The target is a bacterial sigma 54 modulation/S30EA-like ribosomal protein.

Target sequence: MRLIGIGMKIHVDGDARAQLREQFDAVMEELLFLEARDKIIMDPAVSVDLAAGDMEIEVAVHAETAEEGERIARREIERALEDAGKQSSHMHYVNSGNHSELLEPA

Starting minibinder sequence: MIDVNANLRFRKSPPRLAEVTVNVEDPDTGRSVDVSAEGSLLDANGKVTADAALELVRDEIKAAVEEVIRASGSSRDDVRYAGDLDVDD

Computed backbone of the complex, before any changes:
């Protein structure tokens, strides 16, 4: 098992930008909730560029490979995005990229 | 037209840290001012929110807009805030 950092970049477009701050808050809240409940993701972070409509979600996971880690993290992040969308007007987004890196224990 | 953009970042470690970067720019003159702050912020319910993060720099954003207006000769009516960014109260 390795600790792998995973980032997912999304682009929020159209009318959804009017609620971007609320969506940002909701996504972080759901990530913190899922971390506490499932203990699959760790150390979540979210960032947003309000002009661009770009959001990046970062988490750490334990996995044997970066590919496995990305699959696990993507599933959890997508769950958070879905659940956050239930709290605000339907978030319309597209995935604009994923990245991973091996995190060292210390 | 003066563009005001914000980049926000929340992270759990260190203990719930908010980072805010705001750019105030007049692309016609190239005049630009950046504002940034960070802090461990919790609202009354123990949450970090975008509004709480923006409160860290609200006065600085207003000052930066005034500076760019003065430097570029623009009008307060020529300011555009990105997305749903709101610094008025």
């Amino acid at each position: 098992m390795r600790l792998i950092g995973i980032g997912m970049k999304i682009h929020v477009d159209g009318d959804a930008r009017a609620q971007l701050r609320e969506q940002f808050d909701a996504v972080m809240e759901e990530l913190l909730f899922l971390e506490a409940r499932d203990k699959i993701i760790m150390d979540p972070a979210v960032s947003v560029d309000l002009a661009a409509g770009d959001m990046e979600i970062e988490v750490a996971v334990h996995a044997e490979t970066a590919e496995e880690g990305e699959r696990i993290a993507r599933r959890e992040i997508e769950r958070a995005l879905e659940d956050a969308g239930k709290q605000s007007s339907h978030m319309h987004y597209v995935n604009s990229g994923n990245h991973s890196e091996l995190l060292e224990p210390a | 037209m003066i563009d005001v953009n914000a980049n926000l970042r929340f992270r759990k470690s260190p203990p719930r840290l908010a980072e805010v970067t705001v750019n105030v720019e007049d692309p016609d003159t190239g005049r630009s001012v950046d504002v940034s702050a960070e802090g461990s912020l919790l609202d009354a319910n123990g949450k970090v929110t975008a509004d709480a993060a923006l409160e860290l720099v609200r006065d600085e954003i207003k000052a930066a807009v005034e500076e760019v207006i003065r430097a570029s000769g623009s009008s307060r009516d020529d300011v555009r805030y990105a997305g749903d960014l709101d610094v008025d109260d």

Nothing here is measured: every structure and every change in binding is a computed prediction.

The first mutant carries Lys12Ala, and its predicted binding is on par with that of the starting design. Lys12, in a binder loop, pairs with target Glu35 and lies against Leu32. Alanine gives these up but keeps the contact with target Asp43 and the backbone hydrogen bond to Pro44, which suggests that the long side chain adds little. The starting design remains the current lead.

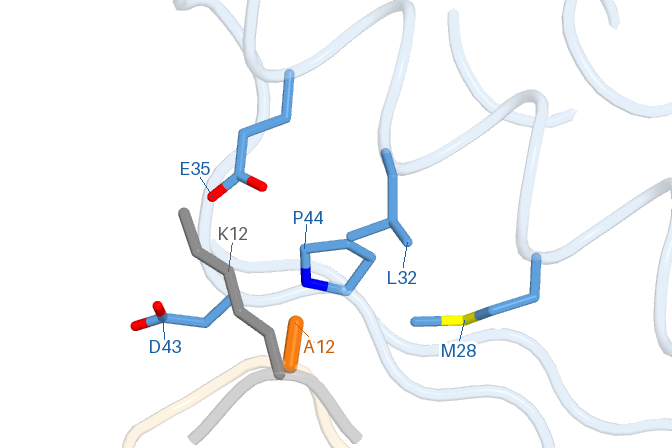
Lys12Ala, with the old side chain in gray, the new one in orange, and target residues including Leu32, Glu35 and Pro44 in blue. Each close-up shows one of several predicted models, with close polar atoms joined by dashes; only those that persist from model to model count as bonds in the text.

Together, Phe10Lys, Lys12Ala and Ser13Ala increase the binder's predicted affinity. On the binder's first strand, Lys10 lies against target Phe24 and Met28 as phenylalanine did, and adds a salt bridge to Asp25. A hydrocarbon stem with a charged tip seems to suit this greasy patch beside an acid. Ala12 again loses target Glu35, while its loop neighbour Ala13 settles against target Asp43. The credit cannot yet be divided, and all three swaps enter the current lead.

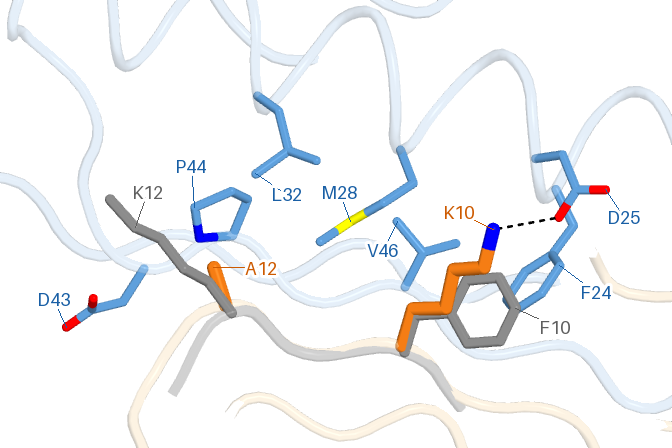
Phe10Lys and Lys12Ala, with target Phe24, Asp25, Met28 and Pro44.

Adding Lys10Ile and Lys47Pro should make binding about the same. Ile10 still covers target Phe24 and Met28 but cannot pair with Asp25, and the loop proline loses the salt bridge to target Glu29. New contacts, including a bridge from binder Arg11 to target Asp43, may compensate. Neither swap is kept.

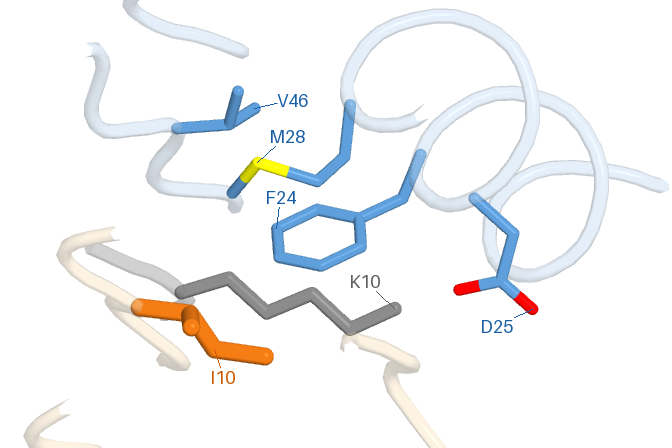
Lys10Ile, with target Phe24, Asp25 and Met28.

The binder bearing Asn5His, Ala6Val and Arg9Leu is predicted to stick less well than the current lead. Along the first strand, His5 loses the hydrogen bonds to target Asp49 and Ala51, and Leu9 loses the salt bridge to target Glu58. These polar losses probably outweigh Val6's new packing against target Leu50, though no swap is tested alone.

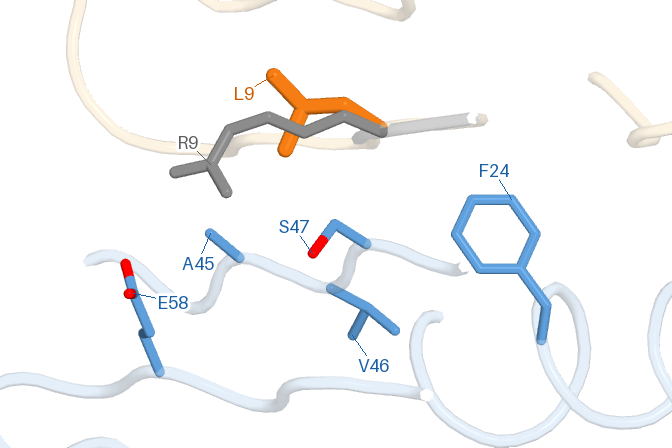
Arg9Leu, with target Ser47 and Glu58.

Next is the mutant with Ala6Glu, Lys10Gln and Arg11Tyr, whose computed binding is far weaker than the current lead's. It cannot be placed reliably on the target, so its contacts are unknown. All three swaps fall on the strand that pairs with the target's own, where the old residues meet target Leu50, Asp25 and Ala45 respectively. Which does the damage is unclear.

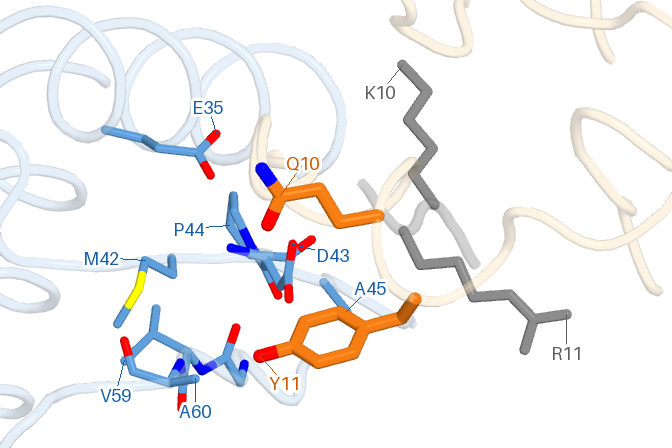
Lys10Gln and Arg11Tyr, with the mutant laid onto the earlier design's pose beside target Asp43, Pro44, Ala45 and Glu58.

The reversal Ala12Lys decreases predicted affinity. Lysine regains target Leu32 and the salt bridge to Glu35, so the contacts do not explain the loss. Alanine, neutral in the starting design, is preferred alongside binder Lys10 and Ala13, and it stays.

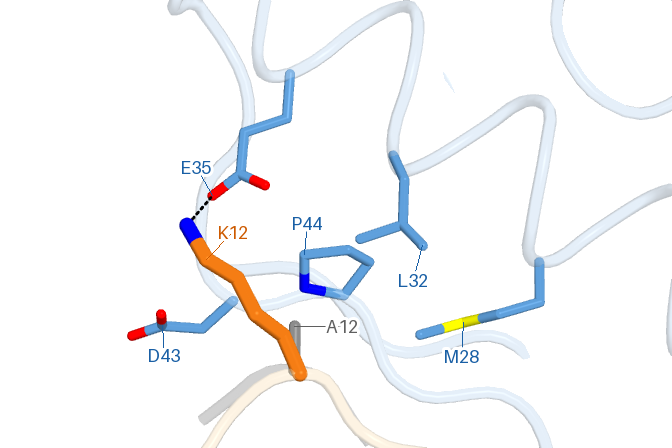
Ala12Lys, with target Leu32, Glu35 and Pro44.

Introducing Leu85Phe should leave binding essentially unchanged. In this binder loop, the ring keeps leucine's contact with target Leu50 and also reaches Arg21. The extra bulk appears tolerated without being useful, and the current lead keeps leucine.

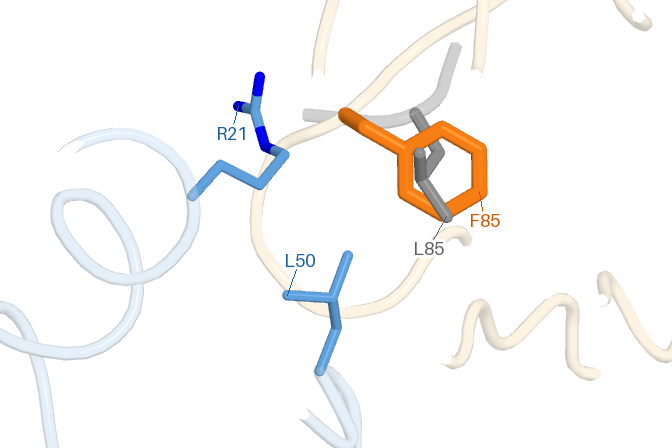
Leu85Phe, with target Arg21 and Leu50.

With Leu8Asp, the binder is expected to hold the target far more weakly than the current lead does. Leu8 points from the first strand into a hydrophobic cluster of target Phe24, Val48 and Leu50. The mutant yields no trustworthy bound structure, plausibly because burying a charged carboxylate among those side chains is costly.

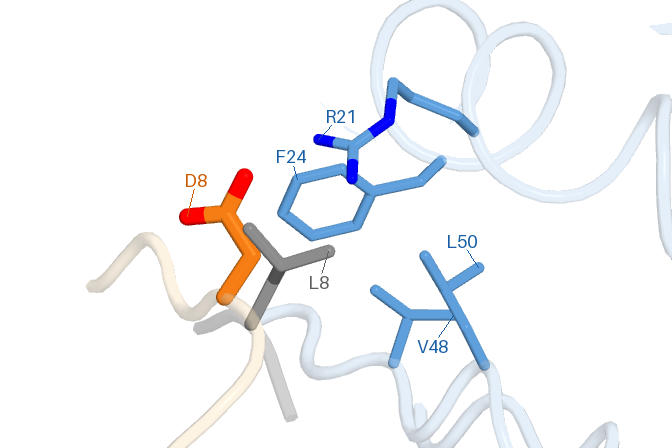
Leu8Asp, with target Phe24, Val48 and Leu50.

For the Lys10Ala mutant, modelled binding is far weaker than the current lead's. Alanine retains target Phe24 and the backbone hydrogen bond with Val46, but reaches neither Met28 nor Asp25. Binder Asn5 also loses its hydrogen bond to target Asp49. Backbone pairing and a methyl group seem insufficient here, and Lys10 stays.

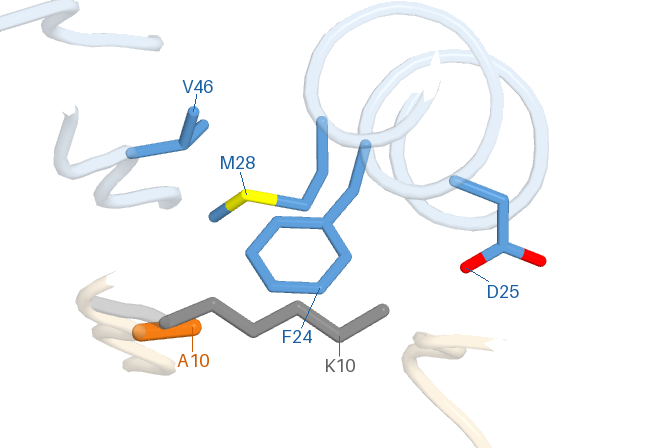
Lys10Ala, with target Phe24, Asp25 and Met28.

The pair Arg11Ser and Leu54Ile raises predicted affinity. Ser11, on the strand, rests against target Ala45 as arginine did, while Ile54, in the binder's helix, only grazes target Arg21 where leucine made fuller contact. Elsewhere, binder Arg9 gains a hydrogen bond to target Ser47, and binder Asp84 meets target Ala18. The benefit may therefore be indirect, and it cannot be assigned to either swap. Both join the current lead.

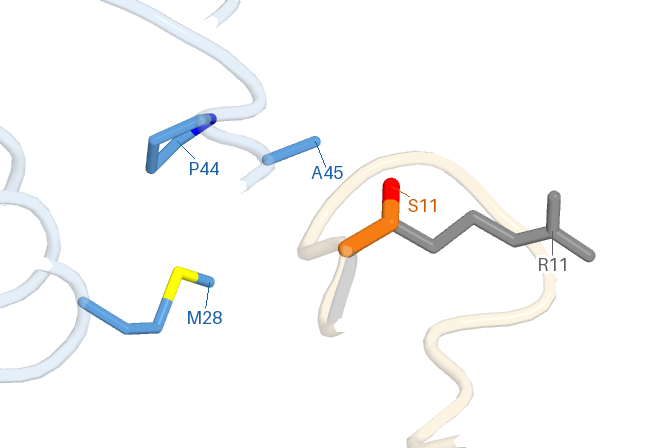
Arg11Ser, with target Met28, Pro44 and Ala45.

Adding Leu85Ala should weaken binding. The short side chain no longer reaches target Leu50, and binder Ala82 loses its hold on that residue too, although binder Leu8 picks it up. A larger residue at 85 may help seat this loop. The swap is dropped.

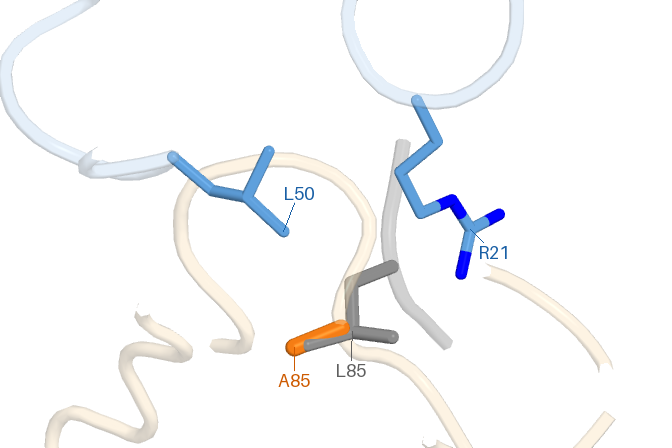
Leu85Ala, with target Arg21 and Leu50.

The binder bearing Leu85Met is predicted to stick better than the current lead, and replaces it. Methionine only brushes target Leu50 and Arg21, so its own contacts do not explain the gain. However, binder Leu8 now meets target Leu50, and the backbone of binder Gly83 hydrogen-bonds to target Arg21. A long, flexible side chain may let its neighbours settle more favorably.

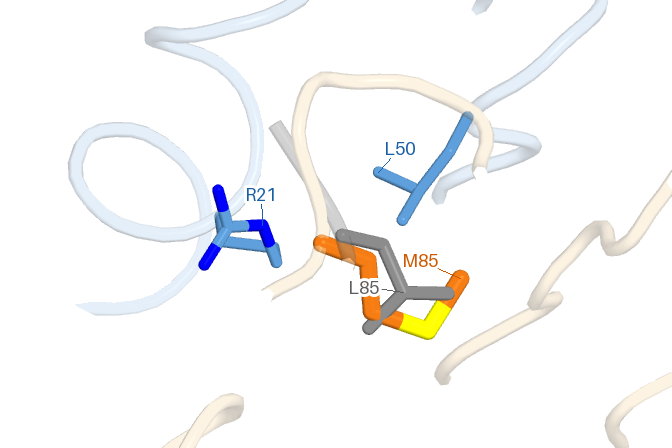
Leu85Met, with target Arg21 and Leu50.

In the Asp84Gly mutant, computed binding is on par with the current lead's. Glycine loses the contact with target Ala18 but preserves the loop's backbone hydrogen bond to target Arg21, suggesting that the acidic side chain is dispensable. The current lead is unchanged.

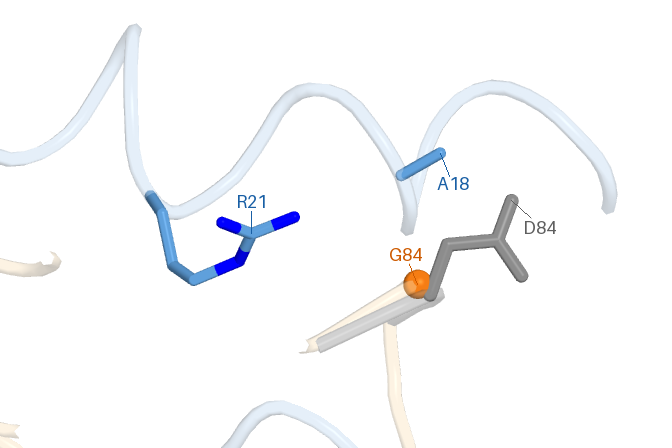
Asp84Gly, with target Ala18 and Arg21.

The Lys10Met swap sharply lowers predicted affinity. Methionine covers target Phe24 and Met28 as lysine does, but forms no salt bridge with Asp25. That target acid also loses its hydrogen bond to the backbone of binder Ala50 and ends up near binder Asp51, a like charge. In this setting, hydrophobic contact apparently cannot make up for the missing positive charge.

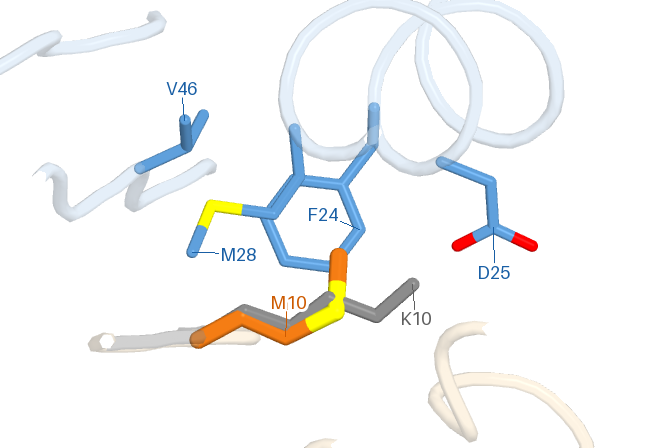
Lys10Met, with target Phe24, Asp25 and Met28.

Adding Ala53Met should make little difference to binding. Ala53, in the binder's helix, has no lasting contact with the target. Methionine just reaches the edge of target Phe24, while binder Leu8 loses target Leu50. There seems little to gain here, and alanine stays.

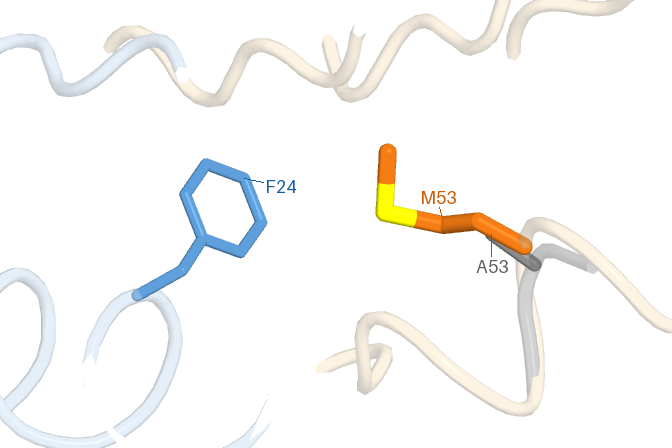
Ala53Met, with target Phe24.

Carrying Ala82Thr, the binder is expected to stick far less well than the current lead. Ala82 nestles from its loop against target Leu50 and Ala51, whereas threonine keeps only Ala51. Binder Asn5 also loses its hydrogen bonds to target Asp49 and Ala51. The branched side chain may be too bulky for this corner, disturbing the nearby strand.

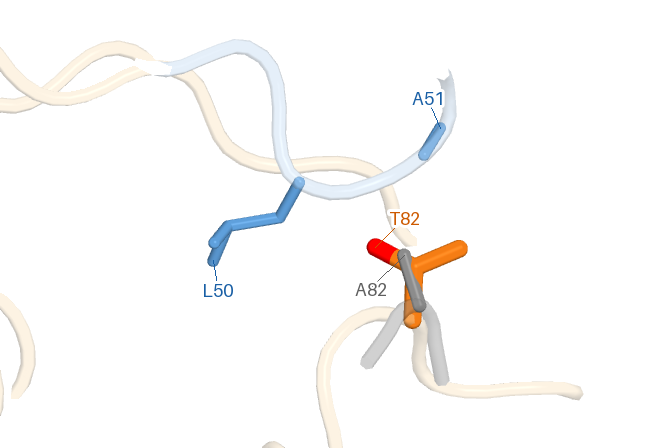
Ala82Thr, with target Leu50 and Ala51.

The mutant combining Lys10Met, Lys47Pro and Asp84Gly has predicted binding on par with the current lead's. Met10 lacks the salt bridge to target Asp25, Pro47 trades target Glu29 for contact with Leu32, and Gly84 keeps the backbone bond to target Arg21. The accompanying swaps appear to offset the large cost of Lys10Met alone. Pro47 also accompanies the tolerated Ile10, which hints at a role for it, but it is never tested by itself. These swaps are not kept.

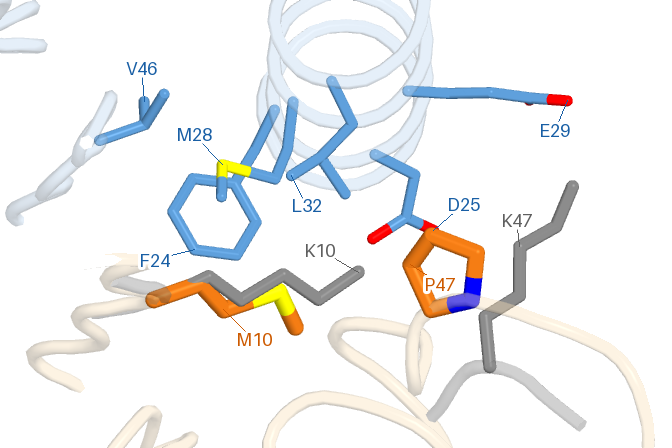
Lys10Met and Lys47Pro, with target Asp25, Met28, Glu29 and Leu32.

The best design overall carries Phe10Lys, Arg11Ser, Lys12Ala, Ser13Ala, Leu54Ile and Leu85Met. It is predicted to bind far better than the starting design, with a confidently modelled interface.

Final sequence: MIDVNANLRKSAAPPRLAEVTVNVEDPDTGRSVDVSAEGSLLDANGKVTADAAIELVRDEIKAAVEEVIRASGSSRDDVRYAGDMDVDD

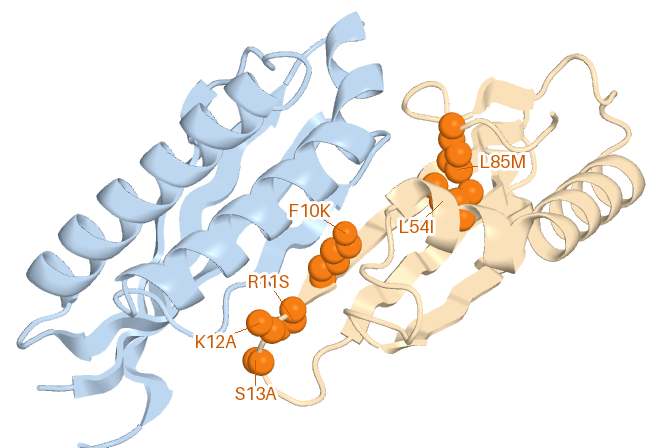
The whole final complex, with the target pale blue, the binder pale orange, and side chains that differ from the start as orange spheres.

The predictions favor a binder that pairs edge to edge with the target's strand, through backbone hydrogen bonds from binder positions 6, 8, 10 and 12 to target Leu50, Val48, Val46 and Pro44. Position 8 needs a hydrophobic side chain such as leucine for the cluster around target Phe24. Position 10 does best with lysine, which lies along target Phe24 and Met28 and pairs with Asp25. Isoleucine or methionine matches it only with other swaps that include Lys47Pro. Binder Asn5 and Arg9 appear worth keeping for target Asp49 and Glu58, though they are changed only together.

Around this strand, the predictions favor small residues at binder positions 11 to 13, with only Ala12 tested alone, as well as alanine at 82 and a long side chain at 85, preferably methionine. They argue against an acid at 8, alanine or an unaccompanied methionine swap at 10, threonine at 82 and alanine at 85. Reaching for extra contacts with Lys12, Met53 or Phe85 brings no predicted gain.